The target was a LYK3/4/5 second LysM domain-containing protein from Pentapetalae.

Target sequence: MRTEGSCSSSCLALASYYIQEGTNLTYINNLFNQQSSEIQKYNPNLKNIDVILTHTRINVPFTCECLNGLFLGHTFSYTANHGDTYSSIANLIYSNLTTEDWVTRVNSYRPTDIPDSAKINVTVNCSCGDKHVSKDFGLFLTYPIRKGQNLKSIAAENGGVPAAVLQRYNPSSDFSAGHGLVFVPARG

Starting nanobody, numbered sequentially like the target: EVQLQASGGGLVQAGGSLRLSCAASGSTSNILLTAWYRQSPGKERELVAKSIMDTRKYADSVKGRFTISNDAAKNTVDLQMNSLKPEDTAVYYCNAEILRSRTYPDLRDDVWGQGTQVTVSS

Modelled complex:
């Protein structure tokens, strides 16, 4: 089976950002180059986006584009603080929306020896959909799986999307793995 | 289904230059990462240079002397080796990582070319 040609799509995507203690909206705005008003549009269940709750997720919009003709994603520019590592940038700061492996691949500094104020590329993968799976969905979350989740719980948490459809969008994914990314359709 | 063919090795005097070329054939539009590795007798294979998207990275021992580049017209990944030293003597291997999915770029296969001998005499 041959791979289709170069990717050419561009779309709006959402990052499902898991809120840790000490996180505030200004911090998230800076990570994604976003404004609170834009984030509010994609979090309709929150009456007041200024009050973000730890251990919940918020949807952060970003542009999903074809990177170098290879795959769909977006590369954010993160300014390193003292003590940051590629692992902490991927897993804590960007909330598992990327991996240490990806950060290492797209940057040249040593993973634990990053100069203060260095600009670090953070590539986040995304989806614009797949018409062969369904035409009902046009907006997708880049969704880091966390321990204790599974196909049914993720489907239920995200608007009750049919579990079979969710699996078809992610044919190789193990939703019970406790890690990794899946693409979860949002109401589009 | 991507195949790699390395060429350009040979014997060169210290201080000289060689240009290795890695020709790719097959479904080459899916190549995510290209790299050159080398292996000296009695040592493990080591990364010399890699190229992914806009990023190029080199082993400390070759920085400033070696340059990795892509030639889209020839569908090759070249390694320009300048100021060669006897310590650069090794079998050089080209490597590519091939995307199996443009949606899930972590799904990748490794492909290796056959080695080409580089010998640097003093």
């Amino acid at each position: 089976m041959r791979t289709e040609g170069s990717c050419s799509s561009s779309c709006l995507a959402l990052a499902s950002y898991y809120i840790q203690e000490g996180t505030n909206l200004t911090y998230i705005n800076n990570l994604f180059n976003q404004q609170s008003s834009e984030i509010q549009k994609y979090n309709p269940n929150l009456k007041n986006i200024d009050v973000i709750l730890t251990h919940t997720r918020i949807n952060v919009p970003f542009t999903c584009e074809c990177l170098n003709g290879l795959f769909l994603g977006h590369t954010f520019s993160y300014t390193a603080n003292h003590g940051d590592t590629y692992s902490s940038i991927a897993n804590l700061i960007y909330s598992n929306l990327t991996t240490e492996d990806w950060v290492t691949r797209v940057n040249s500094y040593r993973p634990t020896d990053i100069p203060d104020s260095a600009k670090i590329n953070v590539t986040v993968n995304c989806s614009c959909g797949d018409k062969h799976v369904s035409k009902d969905f046009g907006l997708f979350l880049t969704y880091p799986i966390r321990k204790g989740q599974n196909l049914k719980s993720i489907a239920a948490e995200n608007g009750g999307v049919p579990a079979a459809v969710l699996q078809r969008y992610n044919p190789s994914s193990d939703f019970s793995a406790g890690h990794g990314l899946v693409f979860v359709p949002a109401r589009g | 289904e991507v195949q790699l063919q390395a060429s350009g090795g040979g014997l060169v005097q210290a201080g000289g230059s060689l240009r290795l070329s890695c020709a790719a054939s097959g479904s080459t539009s899916n190549i995510l990462l290209t790299a050159w590795y080398r292996q000296s007798p009695g040592k493990e294979r080591e990364l010399v240079a890699k190229s992914i998207m806009d990023t190029r990275k080199y082993a400390d021992s070759v920085k400033g002397r070696f340059t990795i580049s892509n030639d889209a017209a020839k569908n090759t990944v070249d390694l320009q080796m300048n100021s060669l030293k006897p310590e650069d003597t090794a079998v050089y291997y080209c490597n590519a990582e091939i995307l199996r999915s443009r949606t899930y770029p972590d799904l990748r296969d490794d492909v290796w070319g056959q080695g080409t001998q580089v010998t640097v005499s003093s």

All structures and mutation effects described here came from computational prediction, and none was measured.

In the first round, the binder's CDR2 mutation Met53Thr sharply decreased predicted affinity. Methionine had rested against the target's Asn68 and Phe71. Threonine met Leu67, Phe71 and Trp102 in a shifted pose, and its backbone hydrogen-bonded to Asn68. The shift cost the binder's Thr55 its hold on target Val106 and broke the salt bridge from binder Asp60 to target Arg110. A short, polar side chain may have filled this largely hydrophobic patch poorly.

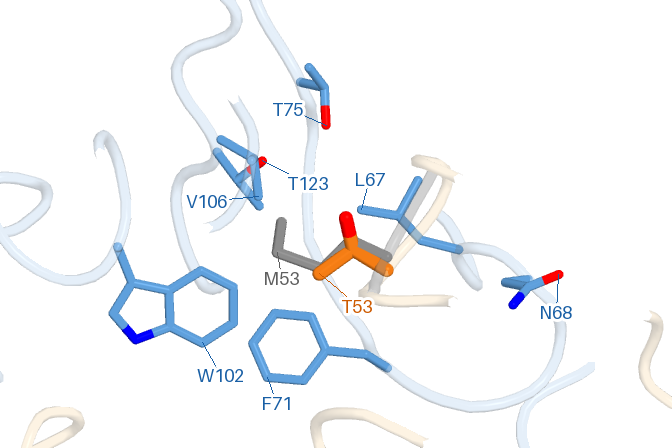
Met53Thr near target Leu67, Asn68, Phe71 and Trp102, with the old binder laid onto the new pose (old side chain gray, new one orange, target residues blue). Dashes in these pictures mark polar contacts in a single prediction; some don't hold up in repeat predictions, and the text doesn't count them.

Thr103Ser, in CDR3, also underperformed the starting design in silico by a wide margin. Threonine had lain against the target's Phe183, while the variant could not be placed with confidence. Losing a methyl group beside an aromatic ring may have mattered, though one contact hardly explains so large an effect.

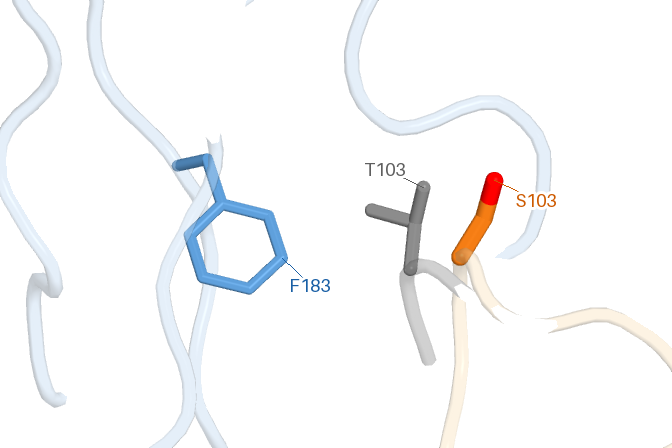
Thr103Ser beside target Phe183, with the variant laid onto the earlier design's pose.

The next round combined Met53Phe with the CDR3 mutations Arg102Ile, Arg108Ile and Asp110Glu. Predicted affinity increased, and all four were carried forward. Phe53 sat against the target's Leu67, Phe71 and Trp102, a plausible home for an aromatic ring. Ile102 traded arginine's hydrogen bonds to the target backbone for packing against Gly5, Ser6, Cys7 and Leu70. Ile108 gave up a salt bridge to target Asp101 but still lay along target Arg105, now without a like charge beside it. Position 110 made no lasting contact in either form. The gain could not be assigned to any one mutation.

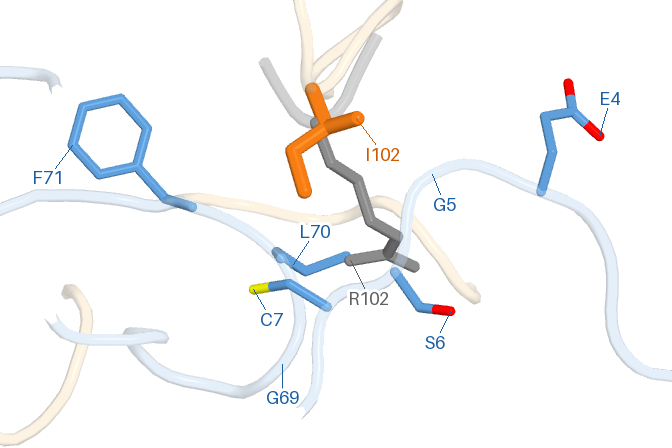
Arg102Ile beside target Gly5, Ser6, Cys7 and Leu70.

Tyr58Phe, in CDR2, left predicted affinity essentially unchanged and was not kept. Both rings only grazed the target's Ser108, so the hydroxyl apparently contributed little.

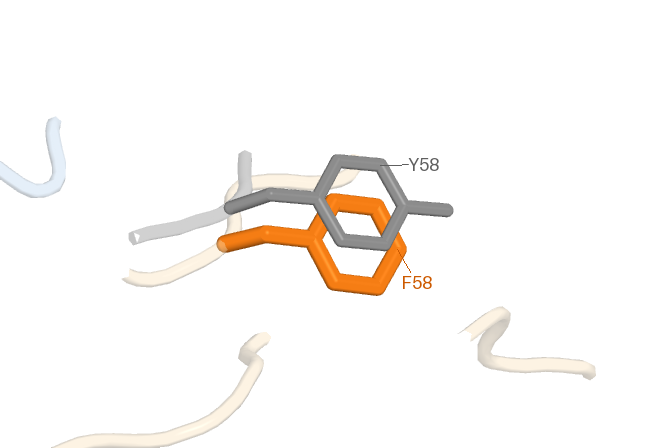
Tyr58Phe, with no target residue near enough to be drawn.

Ser29Thr and Leu33Pro in CDR1, together with Asp54Tyr and Tyr58Arg in CDR2, were predicted to destabilize the complex severely. No reliable pose emerged. Of the original residues, only Leu33 had made a firm contact, against the target's Arg105. Proline could have removed that contact and strained the backbone, but the other mutations may have shared the blame.

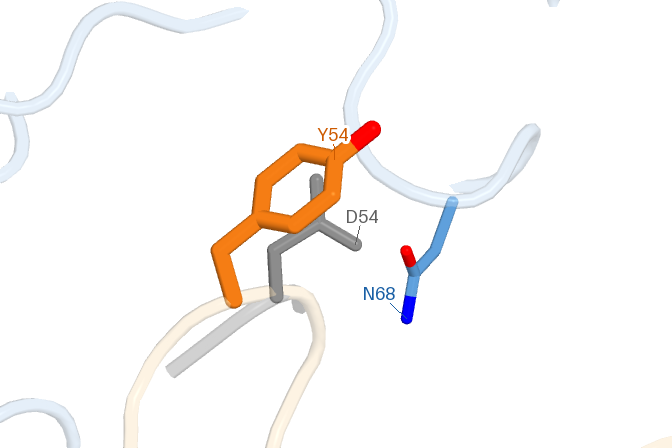
Asp54Tyr near target Asn68, with the variant laid onto the earlier design's pose.

A variant carrying Ile52Phe, Thr55Ile, Ile102Thr and Pro105Val greatly underperformed the best design so far in silico. The pose shifted, with Phe52 and Val105 both reaching the target's Trp102 while the binder's Phe53 lost it. Ile55 settled on target Val106, and Thr102 kept only Ser6 of isoleucine's partners. Crowding around the tryptophan and a loosened CDR3 were both possible causes.

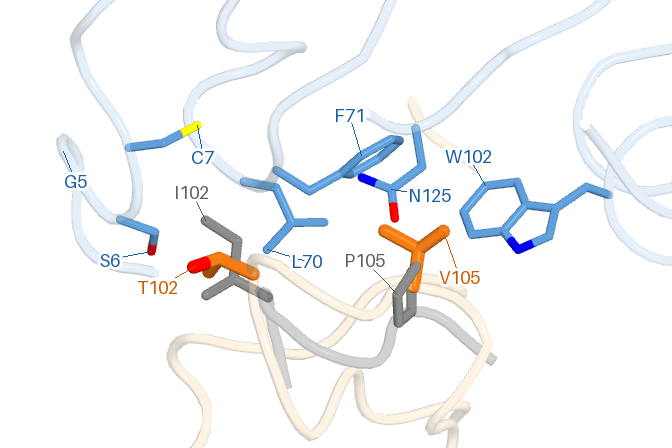
Ile102Thr and Pro105Val among target Ser6, Leu70, Phe71, Trp102 and Asn125.

Predicted affinity decreased with Leu32Val in CDR1 and Lys57Asp in CDR2. Val32 retained the target's Trp102 and added Leu70, whereas Asp57 kept Ser108 but no longer reached Asn107. The binder's Glu97 also lost its packing against target Arg105. Shortening and reversing the charge of residue 57 may have hurt, although that mutation was not tested alone.

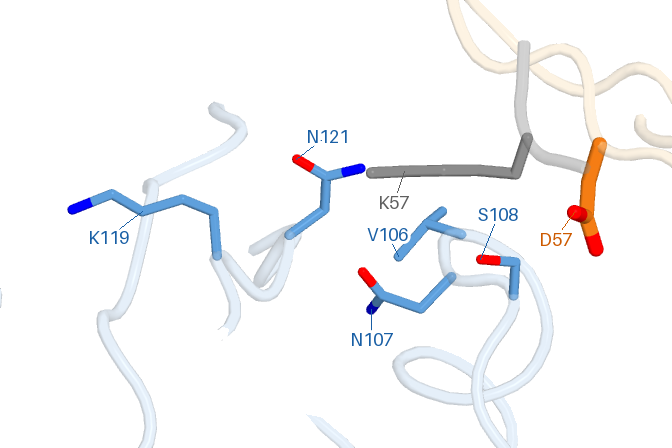
Lys57Asp near target Asn107, Ser108 and Lys119.

The CDR3 mutation Tyr104Thr performed about as well in silico as the best design so far, which stayed in place. Tyrosine had touched the target's Pro171 and Ser172 and hydrogen-bonded to the Ser172 backbone. Threonine made no persistent contact, suggesting that those interactions had been worth little.

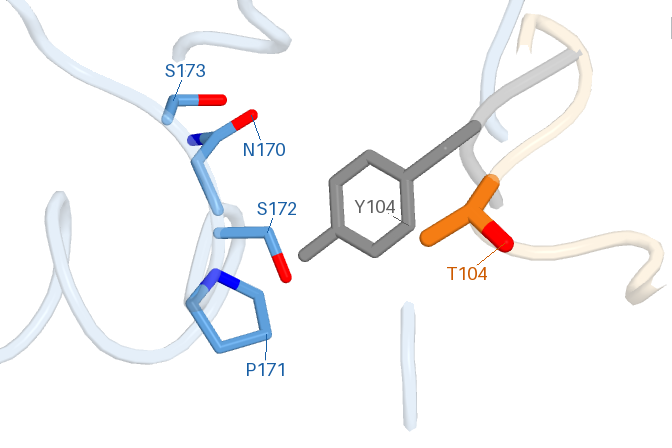
Tyr104Thr beside the target loop from Asn170 to Ser173.

Ile108Trp was predicted to destabilize the complex strongly. The indole kept isoleucine's contact with the target's Arg105 and added Trp102. Elsewhere, however, the binder's Glu97, Leu99 and Ile102 lost packing against target Arg105, Leu70 and Cys7, respectively. The bulky ring probably displaced its neighbors.

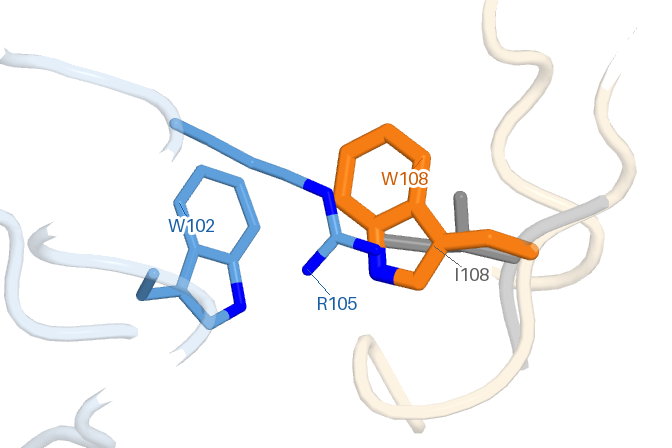
Ile108Trp against target Trp102 and Arg105.

Pairing Lys57Arg with Thr103Leu decreased predicted affinity. Arg57 preserved lysine's contacts with the target's Asn107 and Ser108 and added a hydrogen bond to Asn121. Residue 103 went from brushing target Phe183 to brushing Arg2. These contacts did not account for the decline.

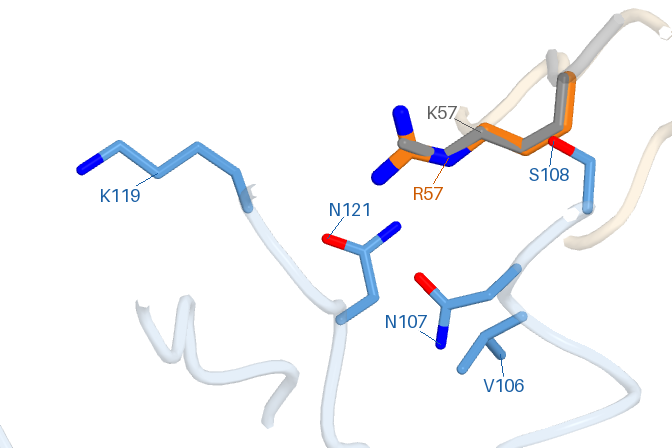
Lys57Arg near target Asn107, Ser108 and Asn121.

Thr55Ile, this time alone, outperformed the best design so far in silico and was kept. Threonine had only skimmed the target's Val106 and Asn121, while isoleucine packed against Val106. Replacing the hydroxyl with an ethyl group likely gave the valine a better hydrophobic partner. The result also suggested that its companion mutations had caused the loss in the sixth round.

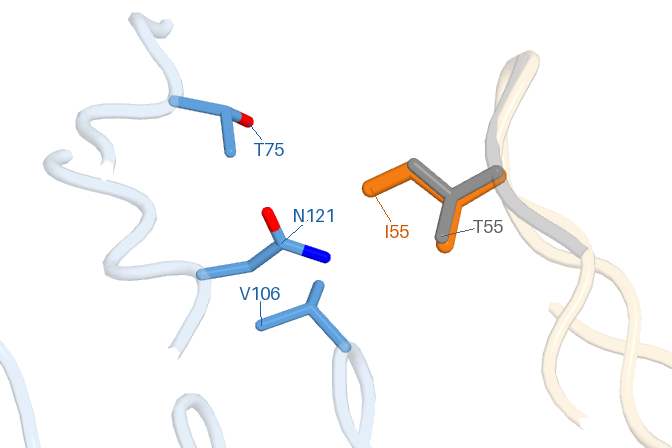
Thr55Ile near target Thr75, Val106 and Asn121.

With Ile52Tyr, predicted affinity fell steeply. Isoleucine had fitted against the target's Arg105 and Val106, and the tyrosine variant had no dependable pose. Taken with the earlier phenylalanine variant, this pointed to a site too tight for an aromatic ring.

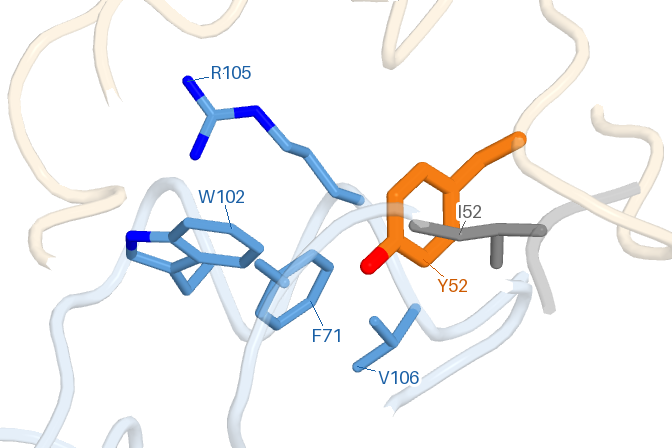
Ile52Tyr near target Phe71, Trp102, Arg105 and Val106.

Leu32Phe, Leu33Arg, Glu97Lys and Asp109Asn together underperformed heavily in silico. The complex could not be modelled confidently. Leu32 had contacted the target's Trp102, Leu33 had lain along its Arg105, and Glu97 had formed a salt bridge with that same arginine, while Asp109 had no steady partner. Placing two positive charges where Arg105 had been accommodated was a likely, though unisolated, cause.

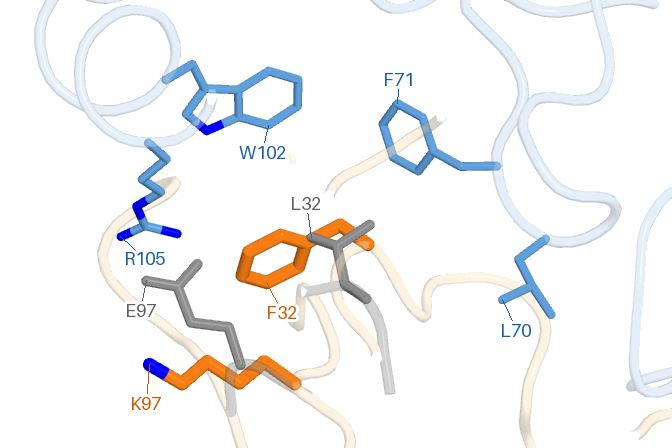
Leu32Phe and Glu97Lys near target Leu70, Phe71, Trp102 and Arg105.

The CDR3 pair Tyr104Pro and Asp106Thr was predicted to stabilize the complex, and both mutations were retained. Tyrosine had by then touched only the target's Ser172. Proline lay against Leu181, Val182 and Phe183, with a backbone hydrogen bond to Ser173. Thr106 hydrogen-bonded to target Asn125, where aspartate had lacked a steady partner, and the binder's Ile108 gained contact with target Trp102. The pair may have reseated the loop on a hydrophobic strand, though their separate contributions were unknown.

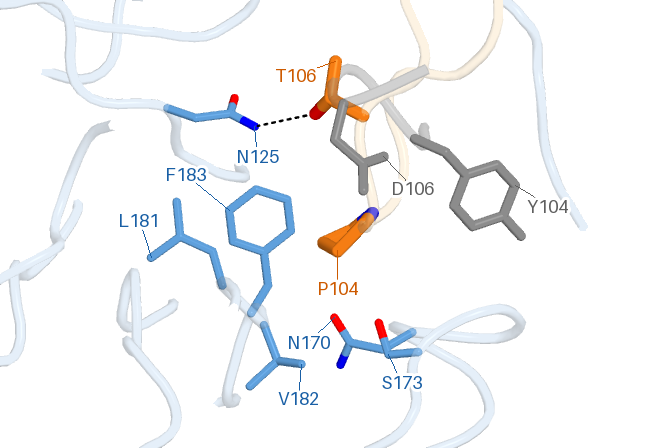
Tyr104Pro and Asp106Thr near target Asn125, Ser173, Leu181, Val182 and Phe183, with the old binder laid onto the new pose.

Lys57Gln with Ile108Gln underperformed the best design so far in silico. Gln57 stayed against the target's Asn107 and hydrogen-bonded to Ser108, but Gln108 lost isoleucine's contacts with Trp102 and Arg105. The binder's Pro104 also let go of target Ser173, Leu181 and Val182. A polar residue at 108 may have left CDR3 less well anchored.

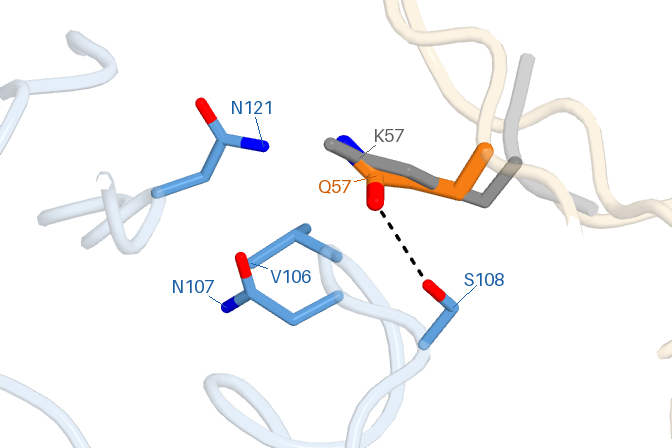
Lys57Gln near target Val106, Asn107, Ser108 and Asn121.

Lys50Tyr, in CDR2, caused a large decrease in predicted affinity. Lysine had hydrogen-bonded to the backbone of the target's Thr104, Arg105 and Asn107, and tyrosine kept only the bond to Asn107. The binder's Ile108 also came away from target Trp102 and Arg105. A flexible ammonium group suits the carbonyls exposed at the end of a helix, a role that a rigid phenol probably could not fill.

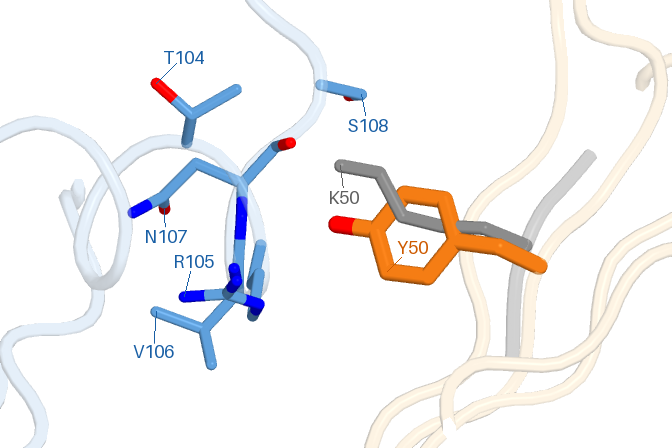
Lys50Tyr beside the target segment from Thr104 to Ser108.

The best design overall carried Met53Phe, Thr55Ile, Arg102Ile, Tyr104Pro, Asp106Thr, Arg108Ile and Asp110Glu. It far outperformed the starting nanobody in silico, with a confidently predicted interface.

Its sequence was: EVQLQASGGGLVQAGGSLRLSCAASGSTSNILLTAWYRQSPGKERELVAKSIFDIRKYADSVKGRFTISNDAAKNTVDLQMNSLKPEDTAVYYCNAEILRSITPPTLIDEVWGQGTQVTVSS

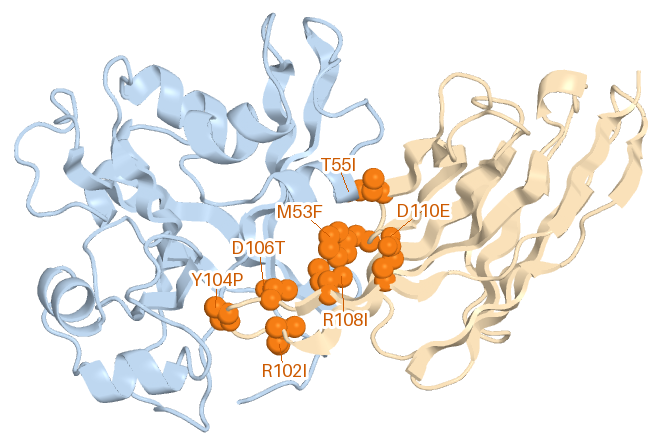
The whole final complex, with the target pale blue, the binder pale orange and the side chains that differ from the start as orange spheres.

The predictions favored a binder that enclosed the target's helix around Trp102, Arg105 and Val106 with closely fitting hydrophobic side chains: leucines at binder positions 32 and 33, isoleucines at 52, 55 and 108, and Phe53, which also covered target Leu67 and Phe71. Polar support came from the binder's Lys50, bonded to the target backbone, and Glu97, paired with target Arg105. Every variant that replaced Lys57 or Thr103 fared worse, although most carried other mutations. Along CDR3, the preferred combination placed Ile102 by the target's N-terminal loop, Pro104 on its Leu181 to Phe183 strand and Thr106 at its Asn125. The predictions disfavored aromatic bulk at binder positions 50, 52 and 108, threonine at 53 and, more tentatively, positive charge facing target Arg105.